Engineer: The target is a cysteine hydrolase from an unclassified Rhodococcus.

Target sequence: MKAEISAPIGALLLMDLQNCILSGISNSDELLSVAESLKITAHENTLETIYVRVAFDESDYRKVPAENKAFWPIAQNRALGSMSADSAIAERISPESGDQLIITKTRCSAFSGTHLLEHLRSHGLRLLLISGASTSGVVLSTSREAADLDFKVAVVSDACGDFDSKIHQTLVEDVLPLHLDVITANEVSRYVENYRDTLDLEGPPSSQLAPKEQTGPRS

Starting binder: MTLEELLKDPDVQAKRKFFMEQMKKKGKGEPGEFEEFLKKQLEENPDISLSELYQSIFLYVASE

Predicted structure:
């Protein structure tokens, strides 16, 4: 590890960036390029990276009631099977080690029926950077729920995509900003730094007298 | 919106690519098969959104 590292104050969520989902999105190659860079930026800013995946086994399919409009047809057709290569996280951004958390869900929100909230709370993760596909699906549901749960939330708009590019645009420009922050990947480092500075002013555990840039070894 | 106009849309072309790739894996994917599928979808729902279209494609290629 390089010089002194602060404890993580937040997480990057890489959500549902799966082969079958991405293949329906016209700008998926550009989206994945941004997500690759975003993983690096998040690591450099001491954020935890959390993967989210929608996938079903047989018991999961049987739990989908007919009232669930979006997921009933998925269950009836056995779509998004957990063992299918089409349901795999895209290799370009796949976990690089076995230590990274992968949340598997069977509904739209990353919180629904998962341990995500417990993980975030117990690890003191207050900041959430949201990325993934689709913007109108997992991104919309998870980001608004996270805001309602009092997290500091930013959607990284150029790391999100939708099956309808006009819907994506409307959500990131007109809807999501009413509830949370919308930023681009190149703004992430400043965004995280500003938030971390706010927390330091609010009375974190006693910090060293040296400024942040003086707390690590300089060569 | 006409079939011709839809086929010019990059979001529709991405869905066509996905459709053809999946159907070829099943030994299908005949020329014109996507266009016939799209035509049927428009007949059933002339105001179908692109998100609804993708969902229909996804479920169609998943069904066996």
């Amino acid at each position: 590890m390089k010089a002194e590292i602060s404890a993580p104050i937040g997480a990057l969520l890489l959500m549902d960036l799966q082969n079958c989902i991405l293949s329906g999105i016209s700008n998926s190659d550009e989206l994945l390029s941004v997500a690759e860079s975003l993983k690096i930026t998040a690591h450099e800013n001491t954020l935890e990276t959390i993967y989210v995946r929608v996938a079903f086994d047989e018991s999961d399919y049987r739990k989908v009631p007919a009232e669930n409009k979006a997921f009933w047809p998925i269950a009836q057709n056995r779509a998004l099977g957990s063992m299918s290569a089409d349901s795999a996280i895209a290799e370009r951004i796949s976990p690089e080690s076995g230590d990274q958390l992968i949340i598997t869900k069977t509904r739209c929100s990353a919180f629904s029926g998962t341990h995500l909230l417990e993980h975030l709370r117990s690890h003191g993760l207050r900041l959430l950077l949201i990325s993934g596909a689709s913007t109108s699906g997992v991104v919309l549901s998870t980001s608004r729920e996270a805001a309602d749960l009092d997290f500091k939330v930013a959607v990284v708009s150029d790391a999100c995509g939708d099956f309808d590019s006009k819907i994506h645009q409307t959500l990131v420009e007109d809807v999501l900003p009413l509830h949370l922050d919308v930023i681009t990947a190149n703004e992430v480092s400043r965004y995280v730094e500003n938030y971390r500075d706010t927390l330091d002013l609010e009375g974190p555990p006693s910090s060293q007298l040296a400024p942040k840039e003086q707390t690590g070894p300089r060569s | 919106m006409t079939l011709e106009e839809l086929l010019k849309d990059p979001d529709v072309q991405a869905k066509r690519k996905f459709f053809m790739e999946q159907m070829k894996k099943k030994g299908k994917g005949e020329p014109g098969e996507f266009e016939e599928f799209l035509k049927k979808q428009l007949e059933e729902n002339p105001d179908i959104s692109l998100s609804e279209l993708y969902q229909s494609i996804f479920l169609y290629v998943a069904s066996e």

Analyst: All structures and outcomes here come from computational prediction, with no measurement behind them.

Engineer: What does D11E/Q22F do to the starting binder?

Analyst: The pair is predicted to be advantageous and becomes the running best. Both changes lie in binder helix 2. Gln22 only grazes the target's Asp86, whereas the broad Phe22 ring lies against target Asn19, Cys20, Ser23 and Asp86. Glu11 keeps Asp11's hydrogen bonding to target Ser165, loses that to Ser26, and stays near the like-charged Asp164. The binder also shifts, and its Lys26 gains a salt bridge to target Asp86. The added packing is a plausible cause, but neither change can take the credit alone.

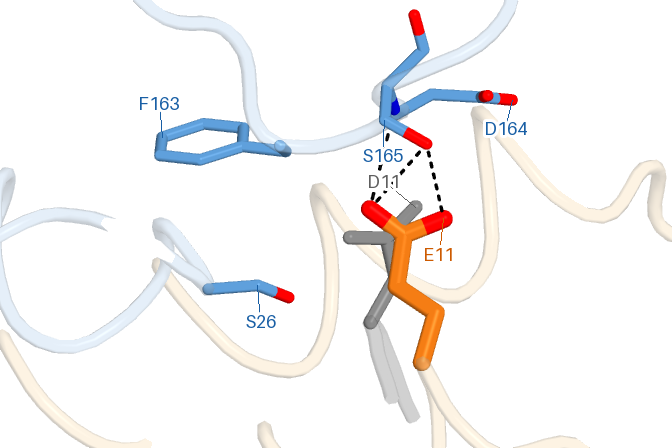
D11E beside target Ser26, Asp164 and Ser165, with the old side chain in gray, the new one in orange and target residues in blue. Each close-up shows one of several predicted models, with close polar atoms joined by dashes; the text follows the consensus of the predictions, so the two can differ.

Engineer: How does F58L, in helix 4, compare with that?

Analyst: Predicted affinity is far lower. The binder's Phe58 rests against a hydrophobic patch formed by target Cys20, Ile21, Leu80 and Phe163. With leucine, the binder cannot be placed reliably, so there are no new contacts to interpret. The smaller side chain may cover too little of the patch. Phe58 stays.

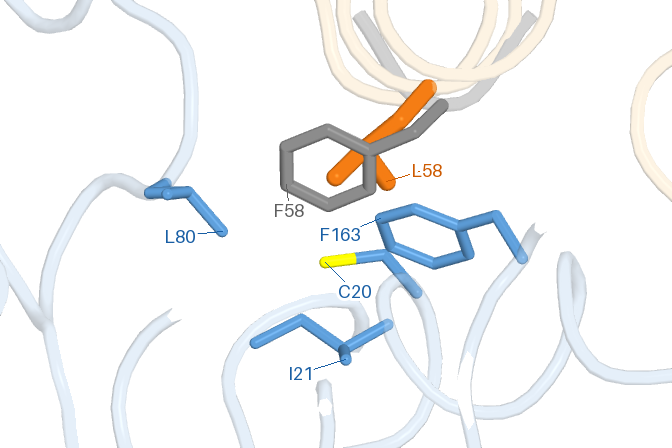
F58L with target Cys20, Ile21, Leu80 and Phe163.

Engineer: What about removing a charge with E11Q?

Analyst: That is predicted to be damaging, so Glu11 remains. Glutamine removes the like-charge pairing with target Asp164, but it only brushes Ser165, where glutamate hydrogen bonds to both side chain and backbone. Binder Leu59 also loses touch with target Asn77. Any relief from repulsion apparently fails to pay off here.

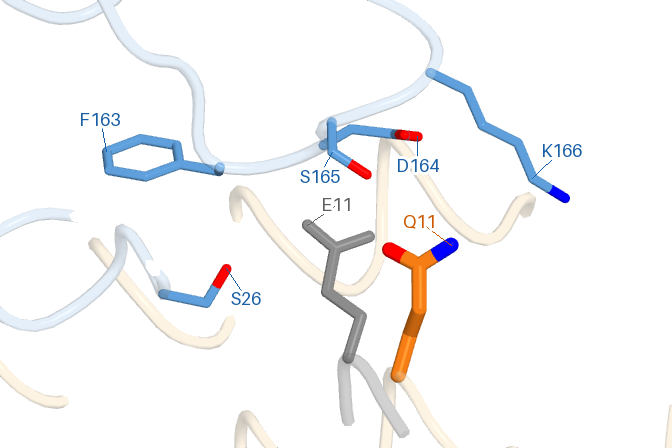
E11Q near target Asp164, Ser165 and Lys166.

Engineer: And K15Q/F22L, both in helix 2?

Analyst: This mutant has lower predicted affinity and is set aside. The binder's Lys15 hydrogen bonds to the target backbone at Gly24 and Phe163, while Gln15 holds only Gly24. Leu22 skims target Ser23 and Asp86 and gives up the ring's contact with Asn19 and Cys20. Either loss could be responsible.

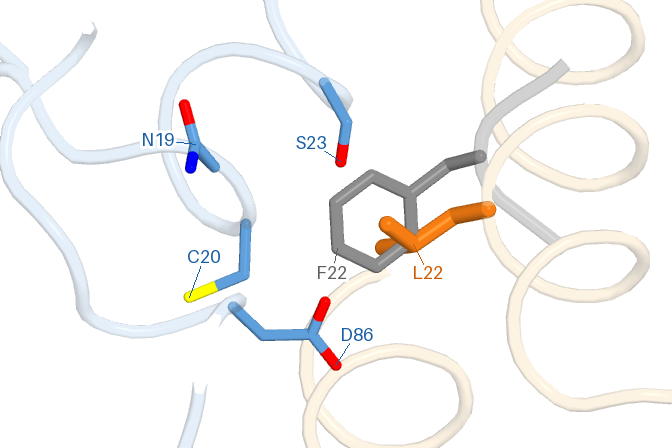
F22L with target Asn19, Cys20, Ser23 and Asp86.

Engineer: What happens with E64P, in the loop at the binder's C terminus?

Analyst: Predicted affinity is higher, and Pro64 joins the running best. Glu64 makes only glancing contact with target Asn77 and Arg78, whereas proline settles against Arg78. Nearby, binder Ala62 gains a backbone-to-backbone hydrogen bond with target Leu80. Proline restricts the backbone, so it may hold the tail in a shape that suits this target loop.

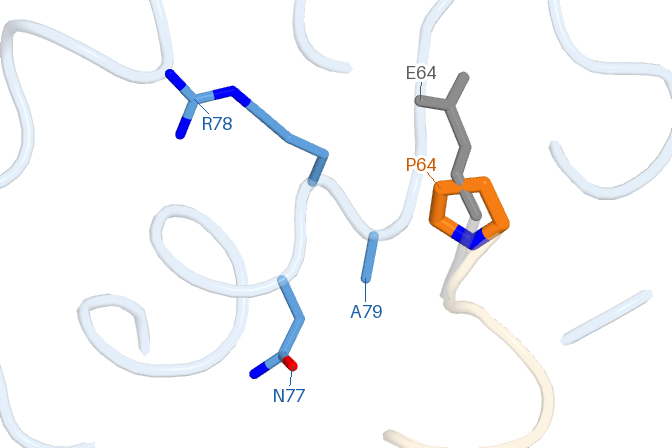
E64P beside target Asn77, Arg78 and Ala79.

Engineer: With that in place, how does F22M fare?

Analyst: It is predicted to be damaging, and Phe22 is kept. Of the target surface under the ring, from Asn19, Cys20 and Ser23 to Asp86, methionine retains only a faint touch on Asp86. Binder Lys26 loses its packing against that aspartate, and the bond from binder Ala62 to target Leu80 disappears. In this setting, the flexible chain seems not to settle where the ring does.

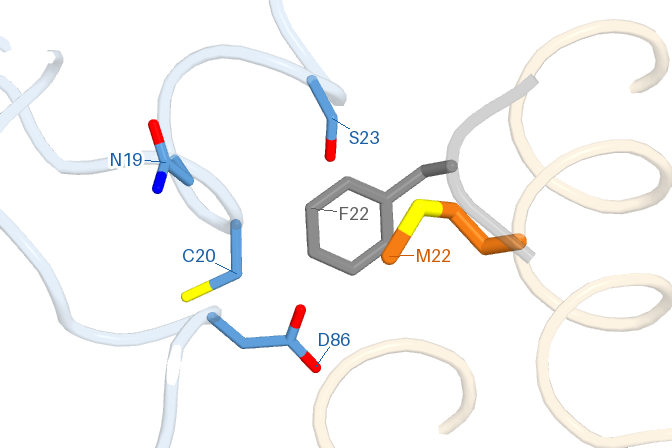
F22M with target Asn19, Cys20, Ser23 and Asp86.

Engineer: What does E11N do?

Analyst: It is predicted to be tolerated, with about the same result as the running best, which keeps Glu11. Asparagine has no stable contact with the target, so both the hydrogen bonding to Ser165 and the like charge beside Asp164 are gone. Those effects might cancel, but glutamine makes a similar trade and does worse. The contacts do not explain the difference.

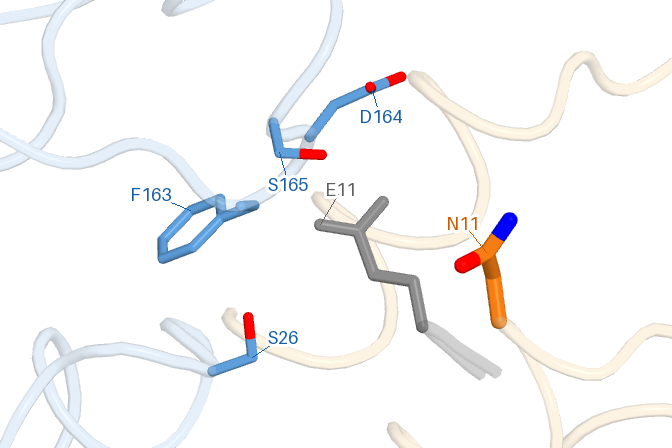
E11N near target Ser26, Asp164 and Ser165.

Engineer: And F58L on the binder that now carries Pro64?

Analyst: Predicted affinity is lower, so Phe58 stays. This time leucine can be placed, and it reaches target Cys20, Ile21 and Phe163 but misses Leu80. Binder Ala62 picks up contact with Leu80, evidently without making up the loss. This supports the idea that the patch needs the span of the aromatic ring.

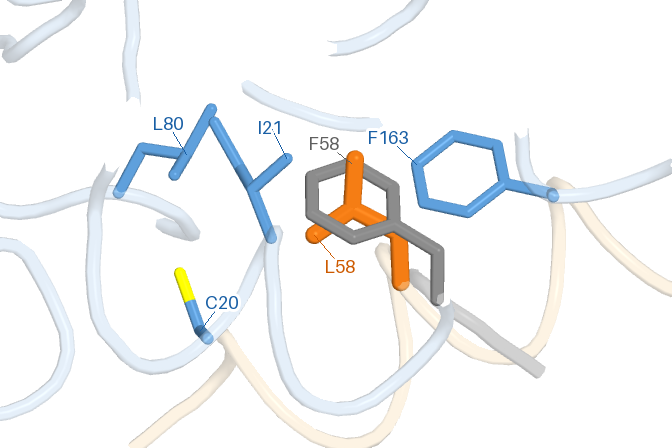
F58L among target Cys20, Ile21, Leu80 and Phe163.

Engineer: How about P64N?

Analyst: The change is predicted to be damaging, and proline is retained. Asparagine loses the contact with target Arg78 and finds no lasting replacement. The backbone bond between binder Ala62 and target Leu80, which arrives with proline, also goes. That fits a role for proline in ordering the tail.

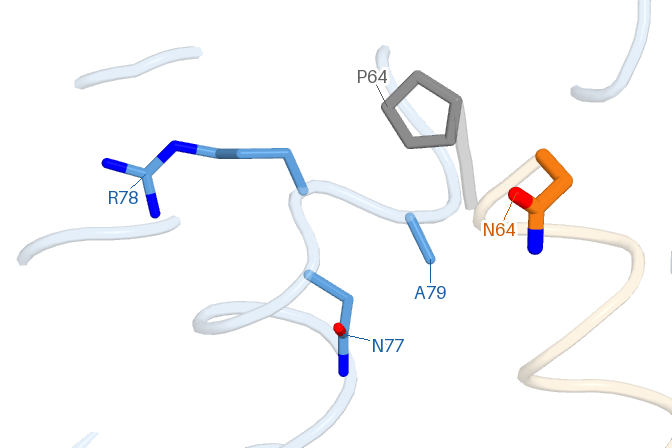
P64N beside target Asn77, Arg78 and Ala79.

Engineer: What comes of E11Y/Y54K, with changes in helices 2 and 4?

Analyst: Predicted affinity is much lower, and neither change is carried forward. Binder Tyr54 lies against target Phe163 and Asp164, while Lys54 holds no stable contact, despite a charge that could complement Asp164. Tyr11 leaves target Ser165 for Gly24 and Phe163. The binder shifts, and its Lys15 trades backbone bonds at target Gly24 and Phe163 for bonds to Cys20 and Ser23. With so much rearranged, the cost cannot be divided between the changes.

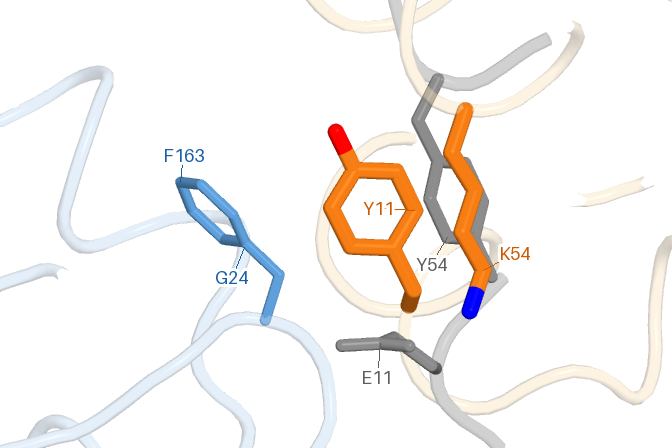
E11Y/Y54K with target Gly24 and Phe163, the old binder laid onto the new pose.

Engineer: What about F18K, in helix 2?

Analyst: This one is predicted to be advantageous, and Lys18 enters the running best. Phe18 touches only target Ser26. Lysine runs along Ser23, Ile25 and Ser26 and hydrogen bonds to Ser28, although binder Leu59 loses contact with target Asn77. This serine-rich stretch probably suits a long side chain with a polar tip, since the methylene groups can pack while the amine donates a hydrogen bond.

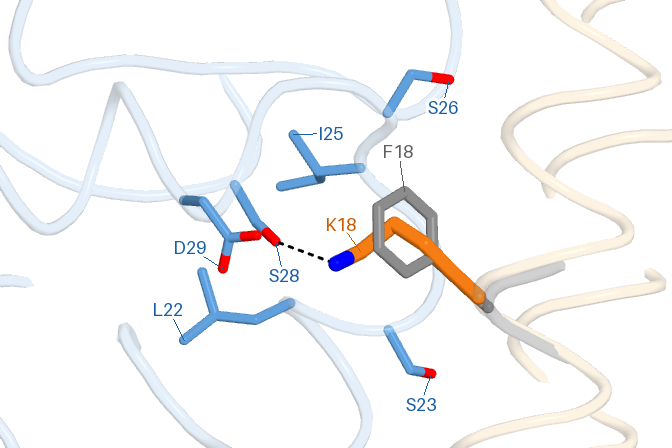
F18K with target Ser23, Ile25, Ser26 and Ser28.

Engineer: How does E11Y do on its own?

Analyst: Its predicted affinity is lower, so Glu11 stays. Tyrosine leans on target Ser26 and hydrogen bonds to the Phe163 backbone, replacing glutamate's interactions with Ser165. The bulky ring may fit this polar site less well, even though it finds partners there.

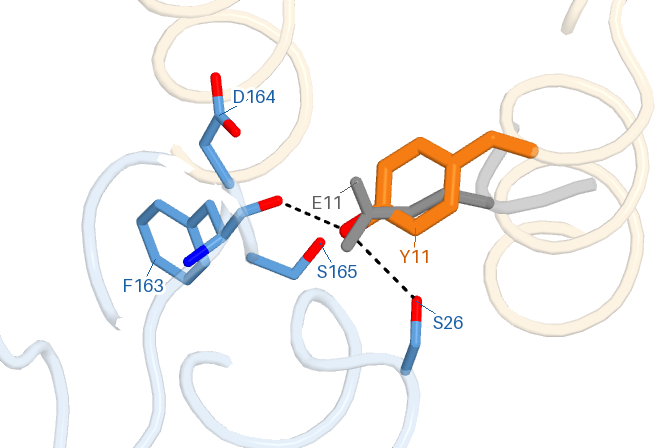
E11Y near target Ser26, Phe163 and Ser165.

Engineer: And F22M, now that the binder has Lys18?

Analyst: Here it is predicted to be tolerated, though with no clear gain the running best keeps Phe22. Methionine now covers the same target residues as the ring: Asn19, Cys20, Ser23 and Asp86. Binder Lys18 adjusts, exchanging its packing against target Ile25 and Ser26 for a hydrogen bond to the Ile25 backbone. Set beside the earlier F22M mutant, this suggests that coverage of the surface is what matters, and that neighbouring residues influence whether methionine achieves it.

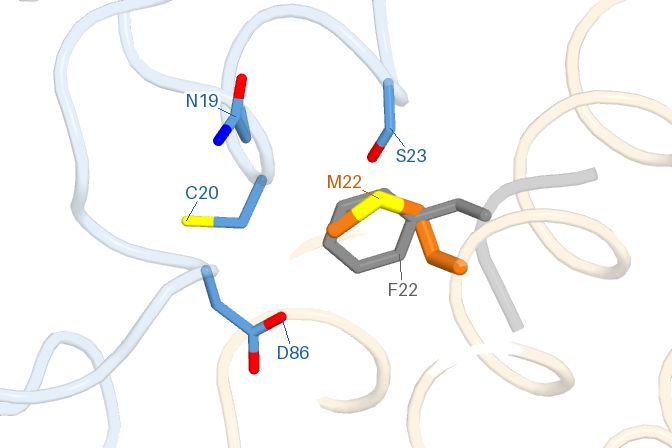
F22M beside target Asn19, Cys20, Ser23 and Asp86.

Engineer: What is the effect of K15Q/A62W?

Analyst: The pair is predicted to be severely damaging and is dropped. Gln15 preserves lysine's bonds to the target backbone at Gly24 and Phe163. In helix 4, Ala62 touches target Cys20 and bonds to the Leu80 backbone. Trp62 instead bonds to the Cys20 backbone and spreads over Cys20, Ile21, Leu80 and Phe163, the patch occupied by binder Phe58, which loses Cys20 and Ile21. Competition between the rings is a reasonable inference, although neither change is isolated.

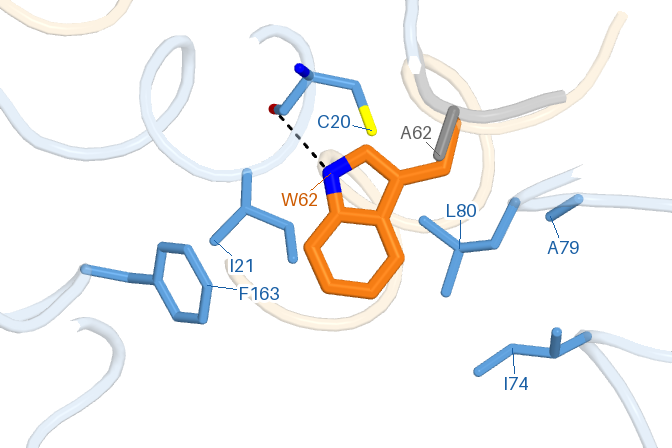
A62W with target Cys20, Ile21, Leu80 and Phe163.

Engineer: How does V61F, also in helix 4, turn out?

Analyst: Predicted affinity is lower, and Val61 remains. Valine lightly touches target Cys20, Ser23 and Asp86, while phenylalanine presses against Cys20, Ser23 and Gly24. However, binder Lys18 loses target Ile25, and binder Phe22 loses target Asn19. The larger residue seems to gain its contacts at its neighbours' expense.

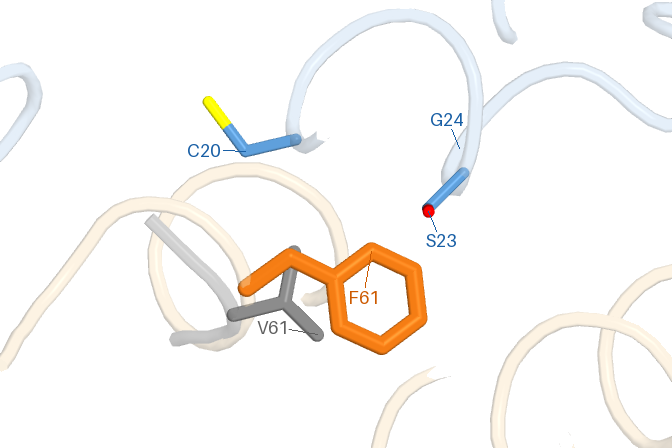
V61F beside target Cys20, Ser23 and Gly24.

Engineer: And the combination E11L/V61F?

Analyst: It is predicted to be strongly damaging, leaving the running best unchanged. Phe61 meets target Cys20 and Ser23, with the same losses at binder Lys18 and Phe22. Leu11 has no side-chain group to hydrogen bond with target Ser165 and makes no persistent contact. Since V61F alone costs less, E11L appears to add to the harm in this combination.

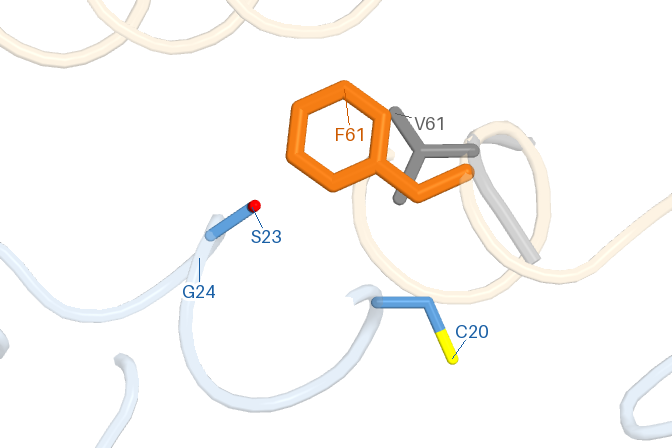
V61F from the E11L/V61F mutant, with target Cys20, Ser23 and Gly24.

Engineer: What does Y54M do?

Analyst: Predicted affinity is far lower, so Tyr54 is kept. Methionine still reaches target Phe163 but loses tyrosine's contact with Asp164. Over in helix 2, binder Glu11 no longer nestles against target Ser165, and binder Lys18 loses target Ser23 and Ile25. The rigid ring may help seat both helices, which would also fit the poor result of the mutant containing Y54K.

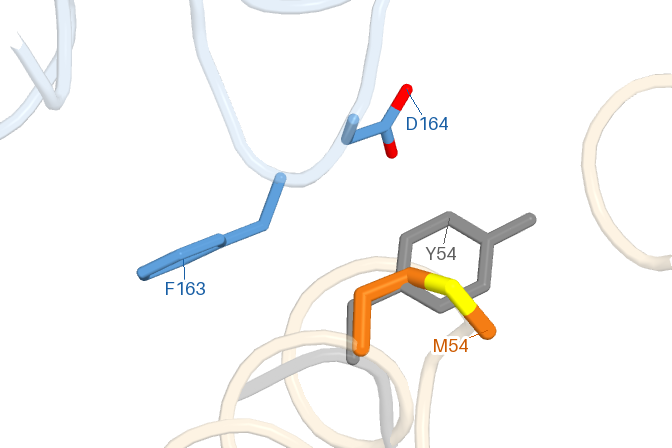
Y54M with target Phe163 and Asp164.

Engineer: Which design comes out best overall?

Analyst: The binder carrying D11E/F18K/Q22F/E64P does. Its predicted affinity is far higher than the starting binder's, and its interface is modelled with confidence.

Its sequence is: MTLEELLKDPEVQAKRKKFMEFMKKKGKGEPGEFEEFLKKQLEENPDISLSELYQSIFLYVASP

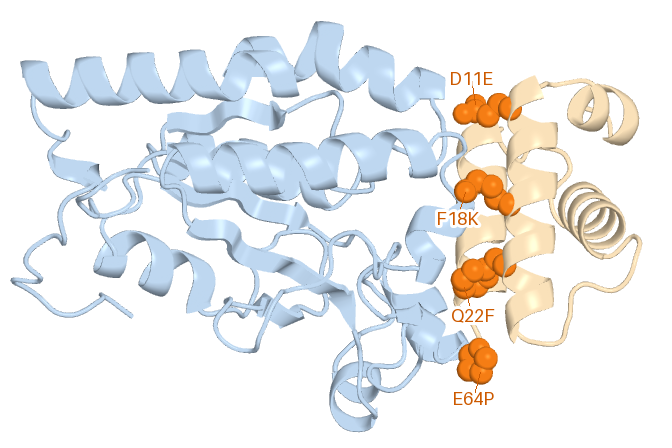
The whole final complex, with the target in pale blue, the binder in pale orange and side chains that differ from the start as orange spheres.

Engineer: So what does this target want from a binder?

Analyst: The predictions favor aromatic residues in binder helix 4: Phe58 across target Cys20, Ile21, Leu80 and Phe163, and Tyr54 against target Phe163 and Asp164. In helix 2, they favor lysine at 18, reaching along the target's serines to Ser28, and a large hydrophobic residue at 22 covering target Asn19, Cys20, Ser23 and Asp86. Phenylalanine does that more consistently than methionine. At the tail, they favor Pro64 against target Arg78.

Polar contacts complete the modelled interface, with binder Lys15 bonding to the target backbone and binder Lys26 pairing with target Asp86, though neither is changed alone. At binder position 11, glutamate and asparagine do about equally well, while glutamine, tyrosine and probably leucine do worse.

The predictions argue against replacing the rings at binder positions 54 and 58 with smaller or flexible side chains. They also disfavor a bulky ring at 61, and possibly at 62, where added contacts come with losses for the residues already on the target.